Worked steps in designing a minibinder for an MBL fold metallo-hydrolase

A tryptophan in a loop near the start of the target's chain gives the binding site its most distinctive surface: broad, flat and aromatic. The target is an MBL fold metallo-hydrolase from Planococcaceae, and the binder is a minibinder of 66 residues. The structures and the rankings here are all computed; no experiment stands behind them.

Target sequence: MKVTTLGFWGGYPNRGEATSAFLVEYEGSRLLVDCGSAVLSTYLTLGEVHELDAVVISHYHPDHIADVGVLQHAAMIFKQLGQLEKPIPIYAHTQDSVEFGKLSYKGVTVGMELDAHATYTIGPFKVSTCPTVHPVYCLAFRIEAGGKTVVFTADTGWTDALVPFAKGADLLVSECNVYPQYAVRFRGI
Starting binder sequence: MERLPSVVLARRKPDAPPIDGFLVEAWRDEDGEIKARLLNGDEPSPEELENWDIEEPAPGQEIELD

Computed backbone of the complex, before any changes:
Amino acid sequence: MKVTTLGFWGGYPNRGEATSAFLVEYEGSRLLVDCGSAVLSTYLTLGEVHELDAVVISHYHPDHIADVGVLQHAAMIFKQLGQLEKPIPIYAHTQDSVEFGKLSYKGVTVGMELDAHATYTIGPFKVSTCPTVHPVYCLAFRIEAGGKTVVFTADTGWTDALVPFAKGADLLVSECNVYPQYAVRFRGI
Amino acid sequence: MERLPSVVLARRKPDAPPIDGFLVEAWRDEDGEIKARLLNGDEPSPEELENWDIEEPAPGQEIELD
């Protein structure tokens, strides 16, 4: 299982870089975790939009979804070229029905519902969810394939629920976005 | 002041026991070294740190889990 850091800047991108996204690959299958600003252009250095098996979205803050629209438009172009055989599923929570509704676009992407504390099979990936402590409803992801595990805390403050959720992870992609002098003020962002 | 990435990467070293799950605060000190502590303010034990590599991400970094 391979994890590629496409973007990791909170709020807005750093110069020439992307906000939140990670690519998880196992045996040719591709799962995109979040789709923030400049993520599509960064992903296109590695593959094509129609080669994605799915997208999972932690929450609807702009720095995690900004490129979903252009990803959807690219998927429509590949469908017109006869290269998209089925809609790309975009998994996200339904606590914001307006934002969830945008994940289905012209039959080229389809919104898929994520519940709290649930487990989904997405190609070779077993994807489990855990709510975080965040001002906007947010899910952490546990992703397993080939006997390996990566956990994405997403945006969160401390919660005891993430301790058992992250158990057995080979890689933890953990929230960290503050300078030491401000750590307490920004904990949980 | 240099921006801090929104995440850190914590990888279990070969032959280390499975992670029990922890969240970290991370920052760059005056010498440019990554420092970390648990989000509850506790410092990881030397044994916990020896089992894990904690680093900040780089653009396009590939991490193989084999």

That tryptophan is the target's Trp9. In the starting model, the binder's Arg3 lies against Trp9 and Tyr12, and its side chain hydrogen-bonds to the backbone of Gly10, Tyr12 and Pro13. Binder strand 1 pairs, backbone to backbone, with the target strand holding Leu172 and Ser174, while binder strand 5 pairs with the one holding Val3 and Thr5. Charged pairs sit around this core, such as binder Glu62 with target Lys2.

Each step mutates the parent, which is the best-ranked design so far. Mutations are carried forward only if their design ranks higher than the parent.

1. Val8 lies in binder strand 1 and Val24 in strand 2. What does V8I + V24A do, lengthening one side chain and trimming the other?
Prediction: the pair is tolerated, ranking about level, and the parent stays as it was. Ile8 keeps the backbone pairing with target Ser174 but loses Val8's contact with Cys176. Val24 only grazes Ser174 and Glu175, whereas the backbone of Ala24 hydrogen-bonds to Ser174. A small loss and a small gain may cancel.

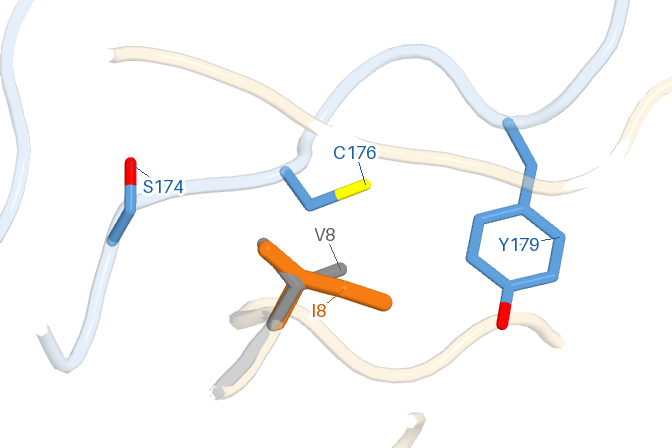
Close-up of V8I near target Ser174, Cys176 and Tyr179, with the old side chain gray, the new one orange and the target's residues blue. Only one of the repeated predictions is pictured each time, with dashes for its possible hydrogen bonds; the discussion ignores those that don't recur across predictions.

2. Ala10 is in binder strand 1 and Ala26 in strand 2. Does A10V + A26P, which enlarges two small nonpolar residues, help?
Prediction: the change is advantageous; the design ranks higher, and both mutations enter the parent. Val10 keeps Ala10's backbone pairing with target Leu172 and adds side-chain contact with it. Pro26 rests on Ser174 and Cys176, where Ala26 only brushed Cys176. Binder Arg28 also gains contacts with Cys176, Asn177 and Val178, while Leu9 loses Thr5. The likely reason is greater nonpolar coverage, though the two mutations are not separated.

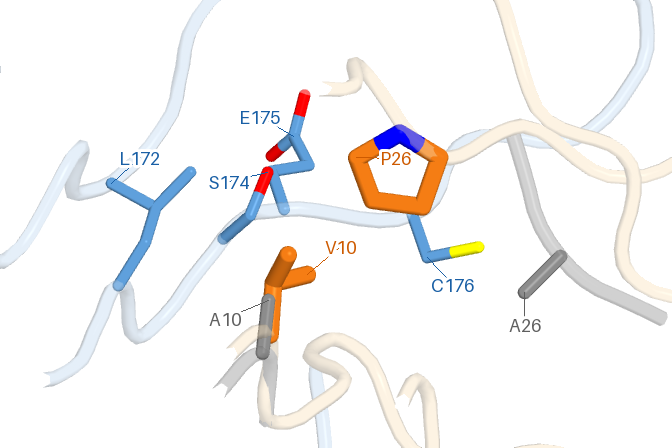
Close-up of A10V and A26P near target Leu172, Ser174, Glu175 and Cys176.

3. Asp20, Gly21 and Ala58 all sit in binder loops. What follows from D20E + G21P + A58R?
Prediction: the set is damaging, and the parent is kept. Glu20 preserves Asp20's salt bridge with target Lys167 and lies against it as well. Pro21 still skims Val163 but no longer Lys167, and Arg58 retains only the backbone hydrogen bond to Thr5 that Ala58 had. Elsewhere, Leu9 and Gln61 gain contact with Thr5, but Glu25 loses Trp158 and Arg28 loses Cys176. Those two losses may matter, but no single mutation can be blamed.

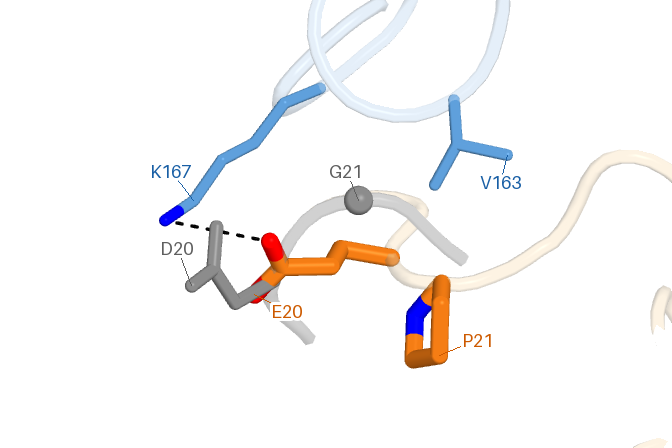
Close-up of D20E and G21P near target Val163 and Lys167, with the old binder laid onto the new pose.

4. G21P returns, now with a change in binder strand 5. How does G21P + Q61E fare?
Prediction: affinity decreases, so the parent is unchanged. Glu61 keeps both of Gln61's hydrogen-bonding links to target Thr5, which come from the backbone. Pro21 loses Gly21's faint contact with Val163 and Lys167, and Leu9 gains contact with Thr5. These small differences do not explain the lower rank.

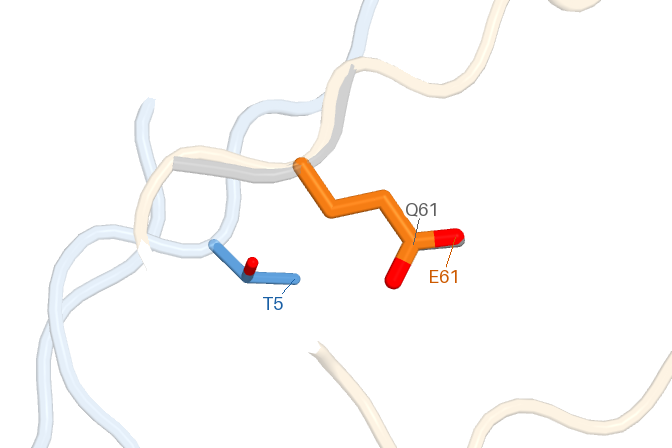
Close-up of Q61E near target Thr5.

5. Leu9 is in binder strand 1, and Leu65 is in the loop near the chain's end. What does L9I + L65G do?
Prediction: the complex is strongly destabilized; the design ranks far lower, and the parent stands. Ile9 still touches target Val173, as Leu9 does. Gly65 keeps the backbone pairing with Met1 but gives up Leu65's side-chain contacts with Met1, Lys148, Asp170 and Leu171. Binder Arg28 also loses Val178, Pro57 loses Thr5, and Arg12 comes close to the like-charged Lys148; Pro18 and Ile19 gain Gly168 and Ala169. The missing leucine side chain is the likeliest cause, although L9I came with it.

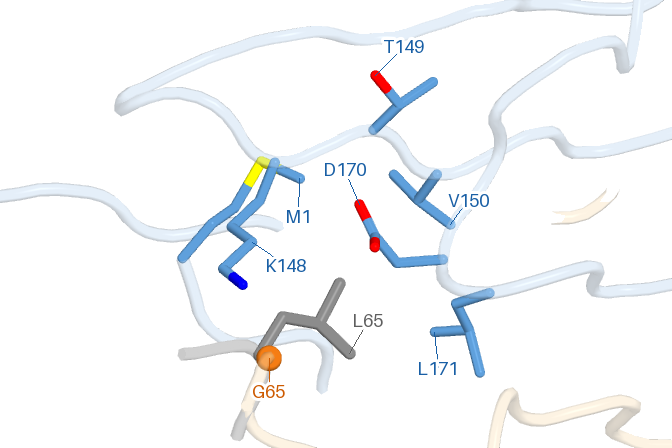
Close-up of L65G near target Met1, Lys148, Thr149, Val150, Asp170 and Leu171.

6. Val7 is in binder strand 1, Arg28 in strand 2 and Leu39 in a loop. What is the effect of V7E + R28Y + L39V?
Prediction: the set is favorable, and all three mutations join the parent. Glu7 keeps Val7's contacts with target Phe22, Val173 and Ser174 and adds a hydrogen bond to Ser20, despite the nearby like charge of Asp155. Tyr28 holds Arg28's contacts with Cys176, Asn177 and Val178, and Val39 holds Leu39's with Trp158 and Val163. Binder Met1 now reaches Phe186, and Glu2 pairs with Arg187. The new polar contact with Ser20 may contribute, but the credit cannot be divided.

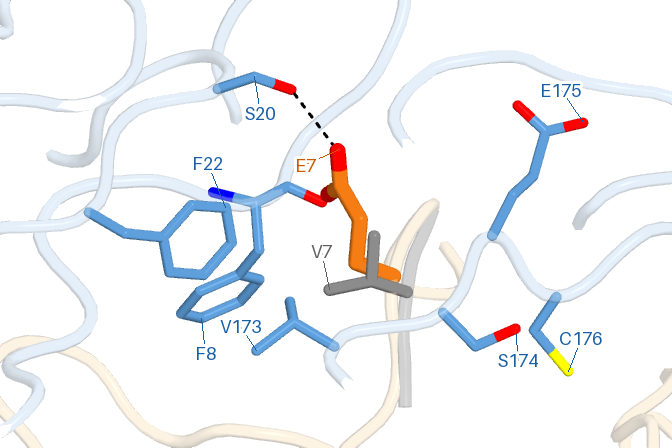
Close-up of V7E near target Phe8, Ser20, Phe22, Val173, Ser174, Glu175 and Cys176.

7. Glu25 is in binder strand 2, Ile34 in strand 3 and Gln61 in strand 5. Can the parent absorb E25V + I34V + Q61E?
Prediction: yes, the set is tolerated with no real change in rank, and the parent remains. Val25 keeps contact with target Trp158 but loses Glu25's hydrogen bond to Tyr179. Position 34 has no lasting contact before or after. Glu61 keeps the backbone hydrogen bonds with Thr5 but not Gln61's side-chain contact. The lost contacts probably carry little weight.

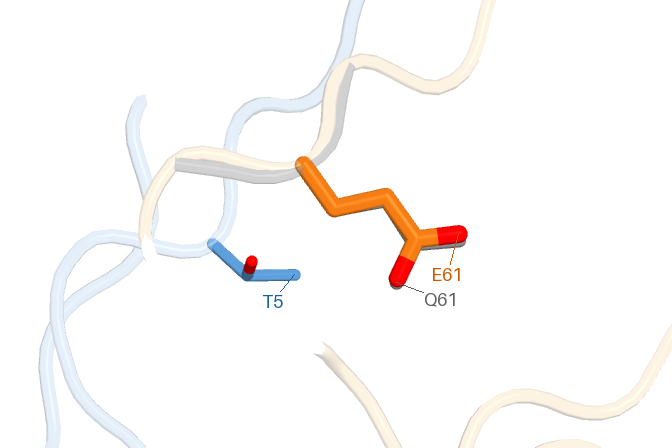
Close-up of Q61E near target Thr5.

8. Ser6, Pro59 and Leu65 are all loop residues of the binder. What does S6V + P59I + L65Y do?
Prediction: the design ranks lower, leaving the parent in place. Val6 keeps the backbone pairing with target Phe8 and Cys176 and touches Trp9 and Gly10, but loses the hydrogen bond from Ser6's side chain to the backbone of Phe8. Ile59 matches Pro59's contacts with Phe8 and Glu17. Tyr65 trades side-chain contact with Met1 for a hydrogen bond to the backbone of Asp170. Binder Arg12 gains Asp170, while Ala58 and Gln61 each lose a hydrogen bond to Thr5. Valine's inability to hydrogen-bond through its side chain may be part of the cause.

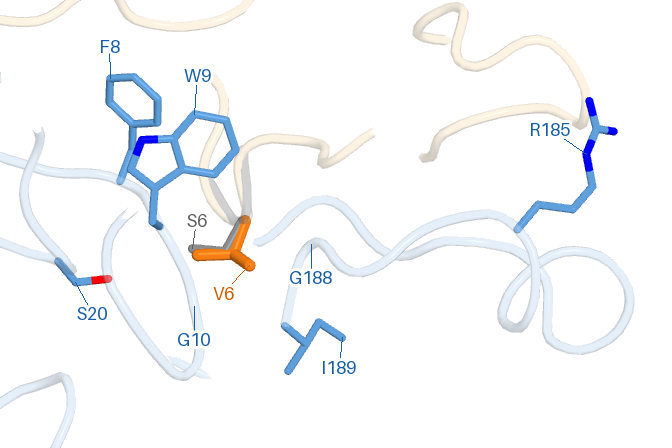
Close-up of S6V near target Phe8, Trp9, Gly10, Ser20, Arg185, Gly188 and Ile189.

9. Arg3 faces the target's Trp9 loop, Pro59 sits in another binder loop, and Asp66 ends the chain. What happens with R3V + P59V + D66Y?
Prediction: the set is unfavorable, and the parent is retained. Val3 still touches target Trp9 and adds Asn14, but loses Tyr12, Phe186 and all of Arg3's hydrogen bonds to the backbone of Gly10, Tyr12 and Pro13. Val59 keeps Pro59's contacts, and the backbone of Tyr66 hydrogen-bonds to Lys148. Nearby, binder Glu2 loses its salt bridge with Arg187, and Leu4 its pairing with Arg185. A short nonpolar side chain cannot replace arginine's hydrogen bonds, which probably contributes.

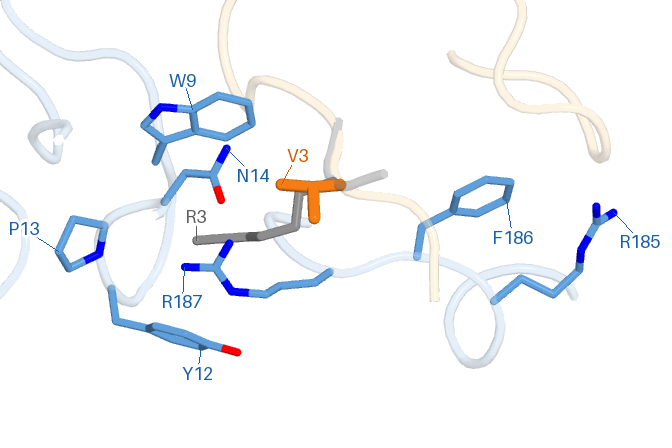
Close-up of R3V near target Trp9, Tyr12, Pro13, Asn14, Arg185, Phe186 and Arg187.

10. Arg11 is in binder strand 1, Glu30 in a loop and Glu62 in strand 5. How does R11L + E30D + E62L rank?
Prediction: it ranks lower than the parent, which carries on. Leu11 keeps Arg11's contact with target Leu171. Asp30 exchanges a faint touch on Tyr182 for equally faint ones on Gly188 and Ile189. Leu62 still lies against Lys2 but cannot form Glu62's salt bridge with it. That lost charge pairing is a plausible reason, though not an isolated one.

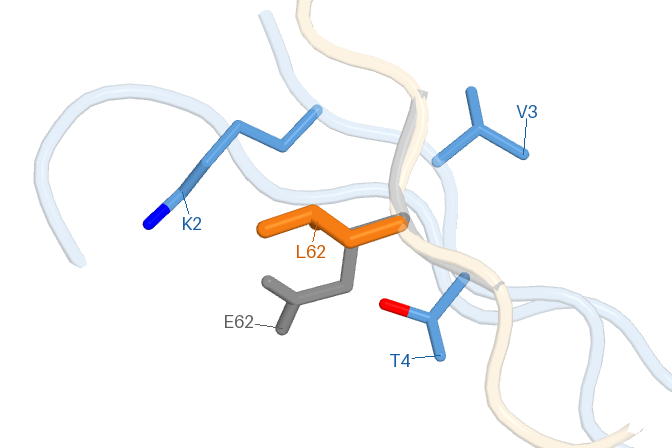
Close-up of E62L near target Lys2, Val3 and Thr4.

11. V8I reappears, joined by a much larger residue in place of Gly60 in binder strand 5. What does V8I + G60L do?
Prediction: the complex is destabilized, and the parent holds. Ile8 keeps both of Val8's contacts, with target Ser174 and Cys176. Leu60 keeps Gly60's backbone pairing with Thr5, adds another backbone hydrogen bond to it and reaches Thr42 and Leu46. The contacts grow while the rank falls, so they do not explain the result. Because V8I was tolerated in the first step, G60L is the likelier culprit, but this is not proven.

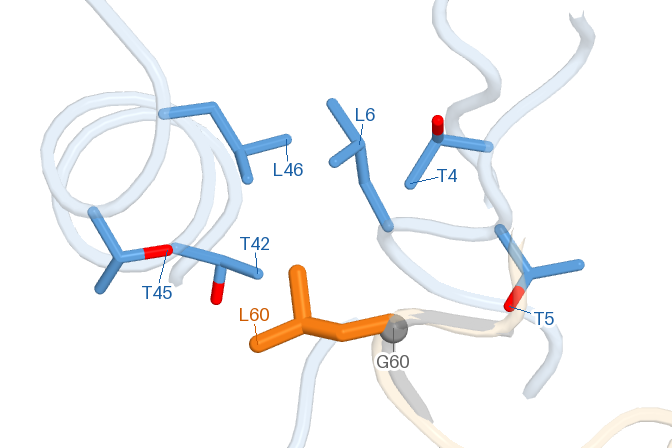
Close-up of G60L near target Thr4, Thr5, Leu6, Thr42, Thr45 and Leu46.

12. Glu7 is in binder strand 1 and Asp66 at the chain's end. Does E7F + D66N alter the prediction?
Prediction: hardly; the pair is tolerated, and the parent does not change. Phe7 gives up Glu7's hydrogen bond to target Ser20, keeps Phe22, Val173 and Ser174, and adds Phe8, Ala154 and Glu175. The backbone of Asn66 hydrogen-bonds to Lys148, which Asp66 merely skims. Wider aromatic contact may make up for the lost hydrogen bond.

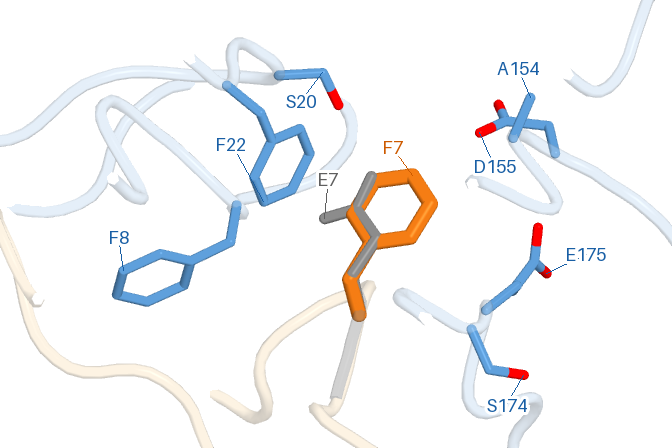
Close-up of E7F near target Phe8, Ser20, Phe22, Ala154, Asp155, Ser174 and Glu175.

13. Two binder loop prolines become leucines. What does P44L + P59L do?
Prediction: affinity is essentially unchanged, and the parent stays. Position 44 has no lasting contact either way. Leu59 keeps Pro59's contact with target Glu17 but loses Phe8. Binder Leu23 gains Leu162, while Asp20 loses its salt bridge with Lys167. None of these shifts appears to weigh much.

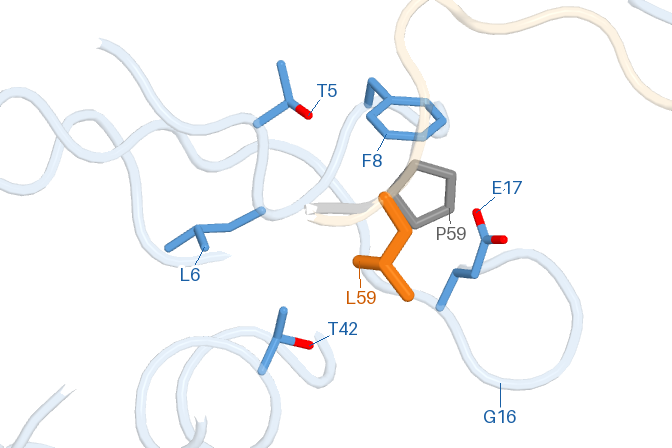
Close-up of P59L near target Thr5, Leu6, Phe8, Gly16, Glu17 and Thr42.

14. What if two of the mutations from step 7 are tried without I34V, as E25V + Q61E?
Prediction: the pair is again tolerated, level with the parent, which is kept. Val25 touches target Trp158 without Glu25's hydrogen bond to Tyr179, and Glu61 keeps the backbone hydrogen bonds with Thr5 while losing Gln61's side-chain contact. The matching result suggests that I34V, far from any steady contact, matters little.

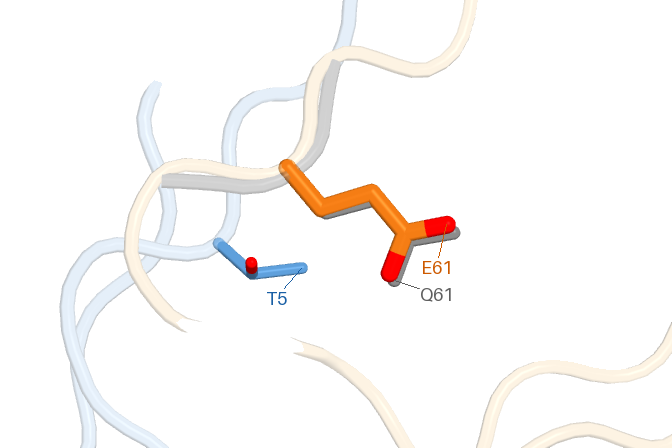
Close-up of Q61E near target Thr5.

15. Glu2 and Leu65 lie in loops near opposite ends of the binder chain, and Tyr28 is in strand 2. What does E2Q + Y28F + L65K do?
Prediction: the set is damaging, and the parent is not replaced. Gln2 loses everything Glu2 has with target Arg187: backbone pairing, side-chain contact and salt bridge. Phe28 keeps Cys176 and the pairing with Asn177 but loses Val178. Lys65 loses all of Leu65's contacts, with Met1, Lys148, Asp170 and Leu171. Binder Arg12 gains a salt bridge with Asp170, but Met1 and Arg3 lose Phe186. Placing a lysine where Lys148 lies nearby is a plausible problem of like charge, though the mutations are not separated.

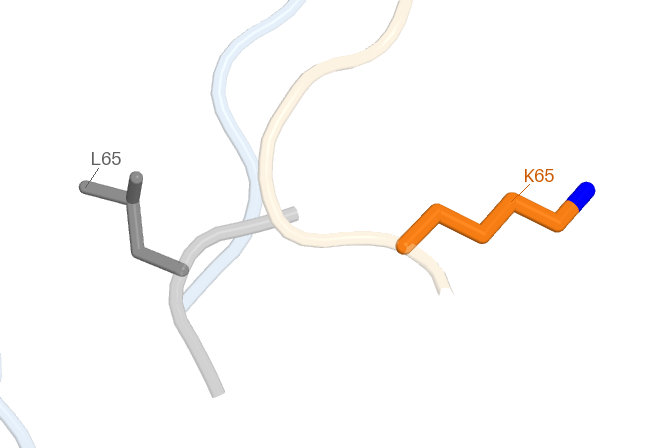
Close-up of L65K, with the old binder laid onto the new pose and no target residue close enough to be drawn.

The best design overall is the parent formed in step 6, carrying V7E, A10V, A26P, R28Y and L39V. It ranks far higher than the starting design, and its modelled interface is confident.

Final binder sequence: MERLPSEVLVRRKPDAPPIDGFLVEPWYDEDGEIKARLVNGDEPSPEELENWDIEEPAPGQEIELD

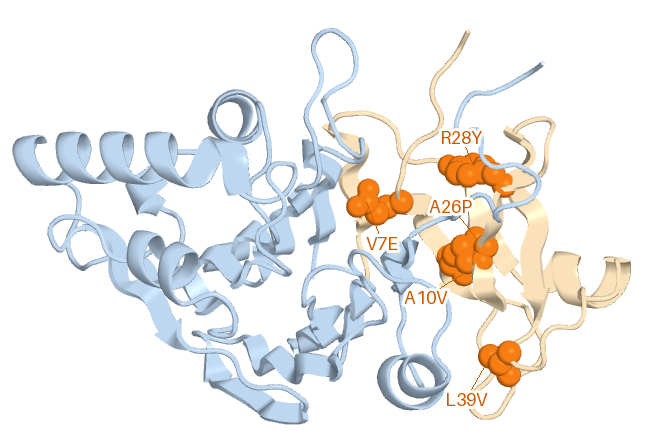
The whole final complex, target pale blue and binder pale orange, with the side chains that differ from the start as orange spheres.

What does this target want from a binder? The predictions favor two backbone-paired edges, binder strand 1 along target Leu172 and Ser174 and strand 5 along Val3 and Thr5, with fitting side chains around them. Position 65 seems to need a sizeable nonpolar residue such as leucine: glycine, tyrosine and lysine all appear in lower-ranking sets, the glycine set by far the lowest, though always with other mutations. Valine at 10 and proline at 26 suit the nonpolar strand region, as a pair. Arginine at 3 serves the Trp9 loop, and serine at 6 the backbone of Phe8. Acidic residues at 2 and 62 match target Arg187 and Lys2. Each of these four was replaced only in mixed sets that ranked lower, so their separate weights remain uncertain.

Other positions are more forgiving. Position 7 accepts glutamate or phenylalanine, position 25 accepts valine, and position 61 accepts glutamate when paired with E25V. At 59, leucine is tolerated, while isoleucine and valine appear only in lower-ranking sets whose other mutations may be responsible. It seems wise to avoid proline at 21, a bulky residue at 60 and extra positive charge near Lys148, while remembering that none of these was tested alone. The broader lesson is that added contacts do not guarantee a higher rank: keeping the paired edges, the matched charges and the leucine at 65 is what the predictions favor.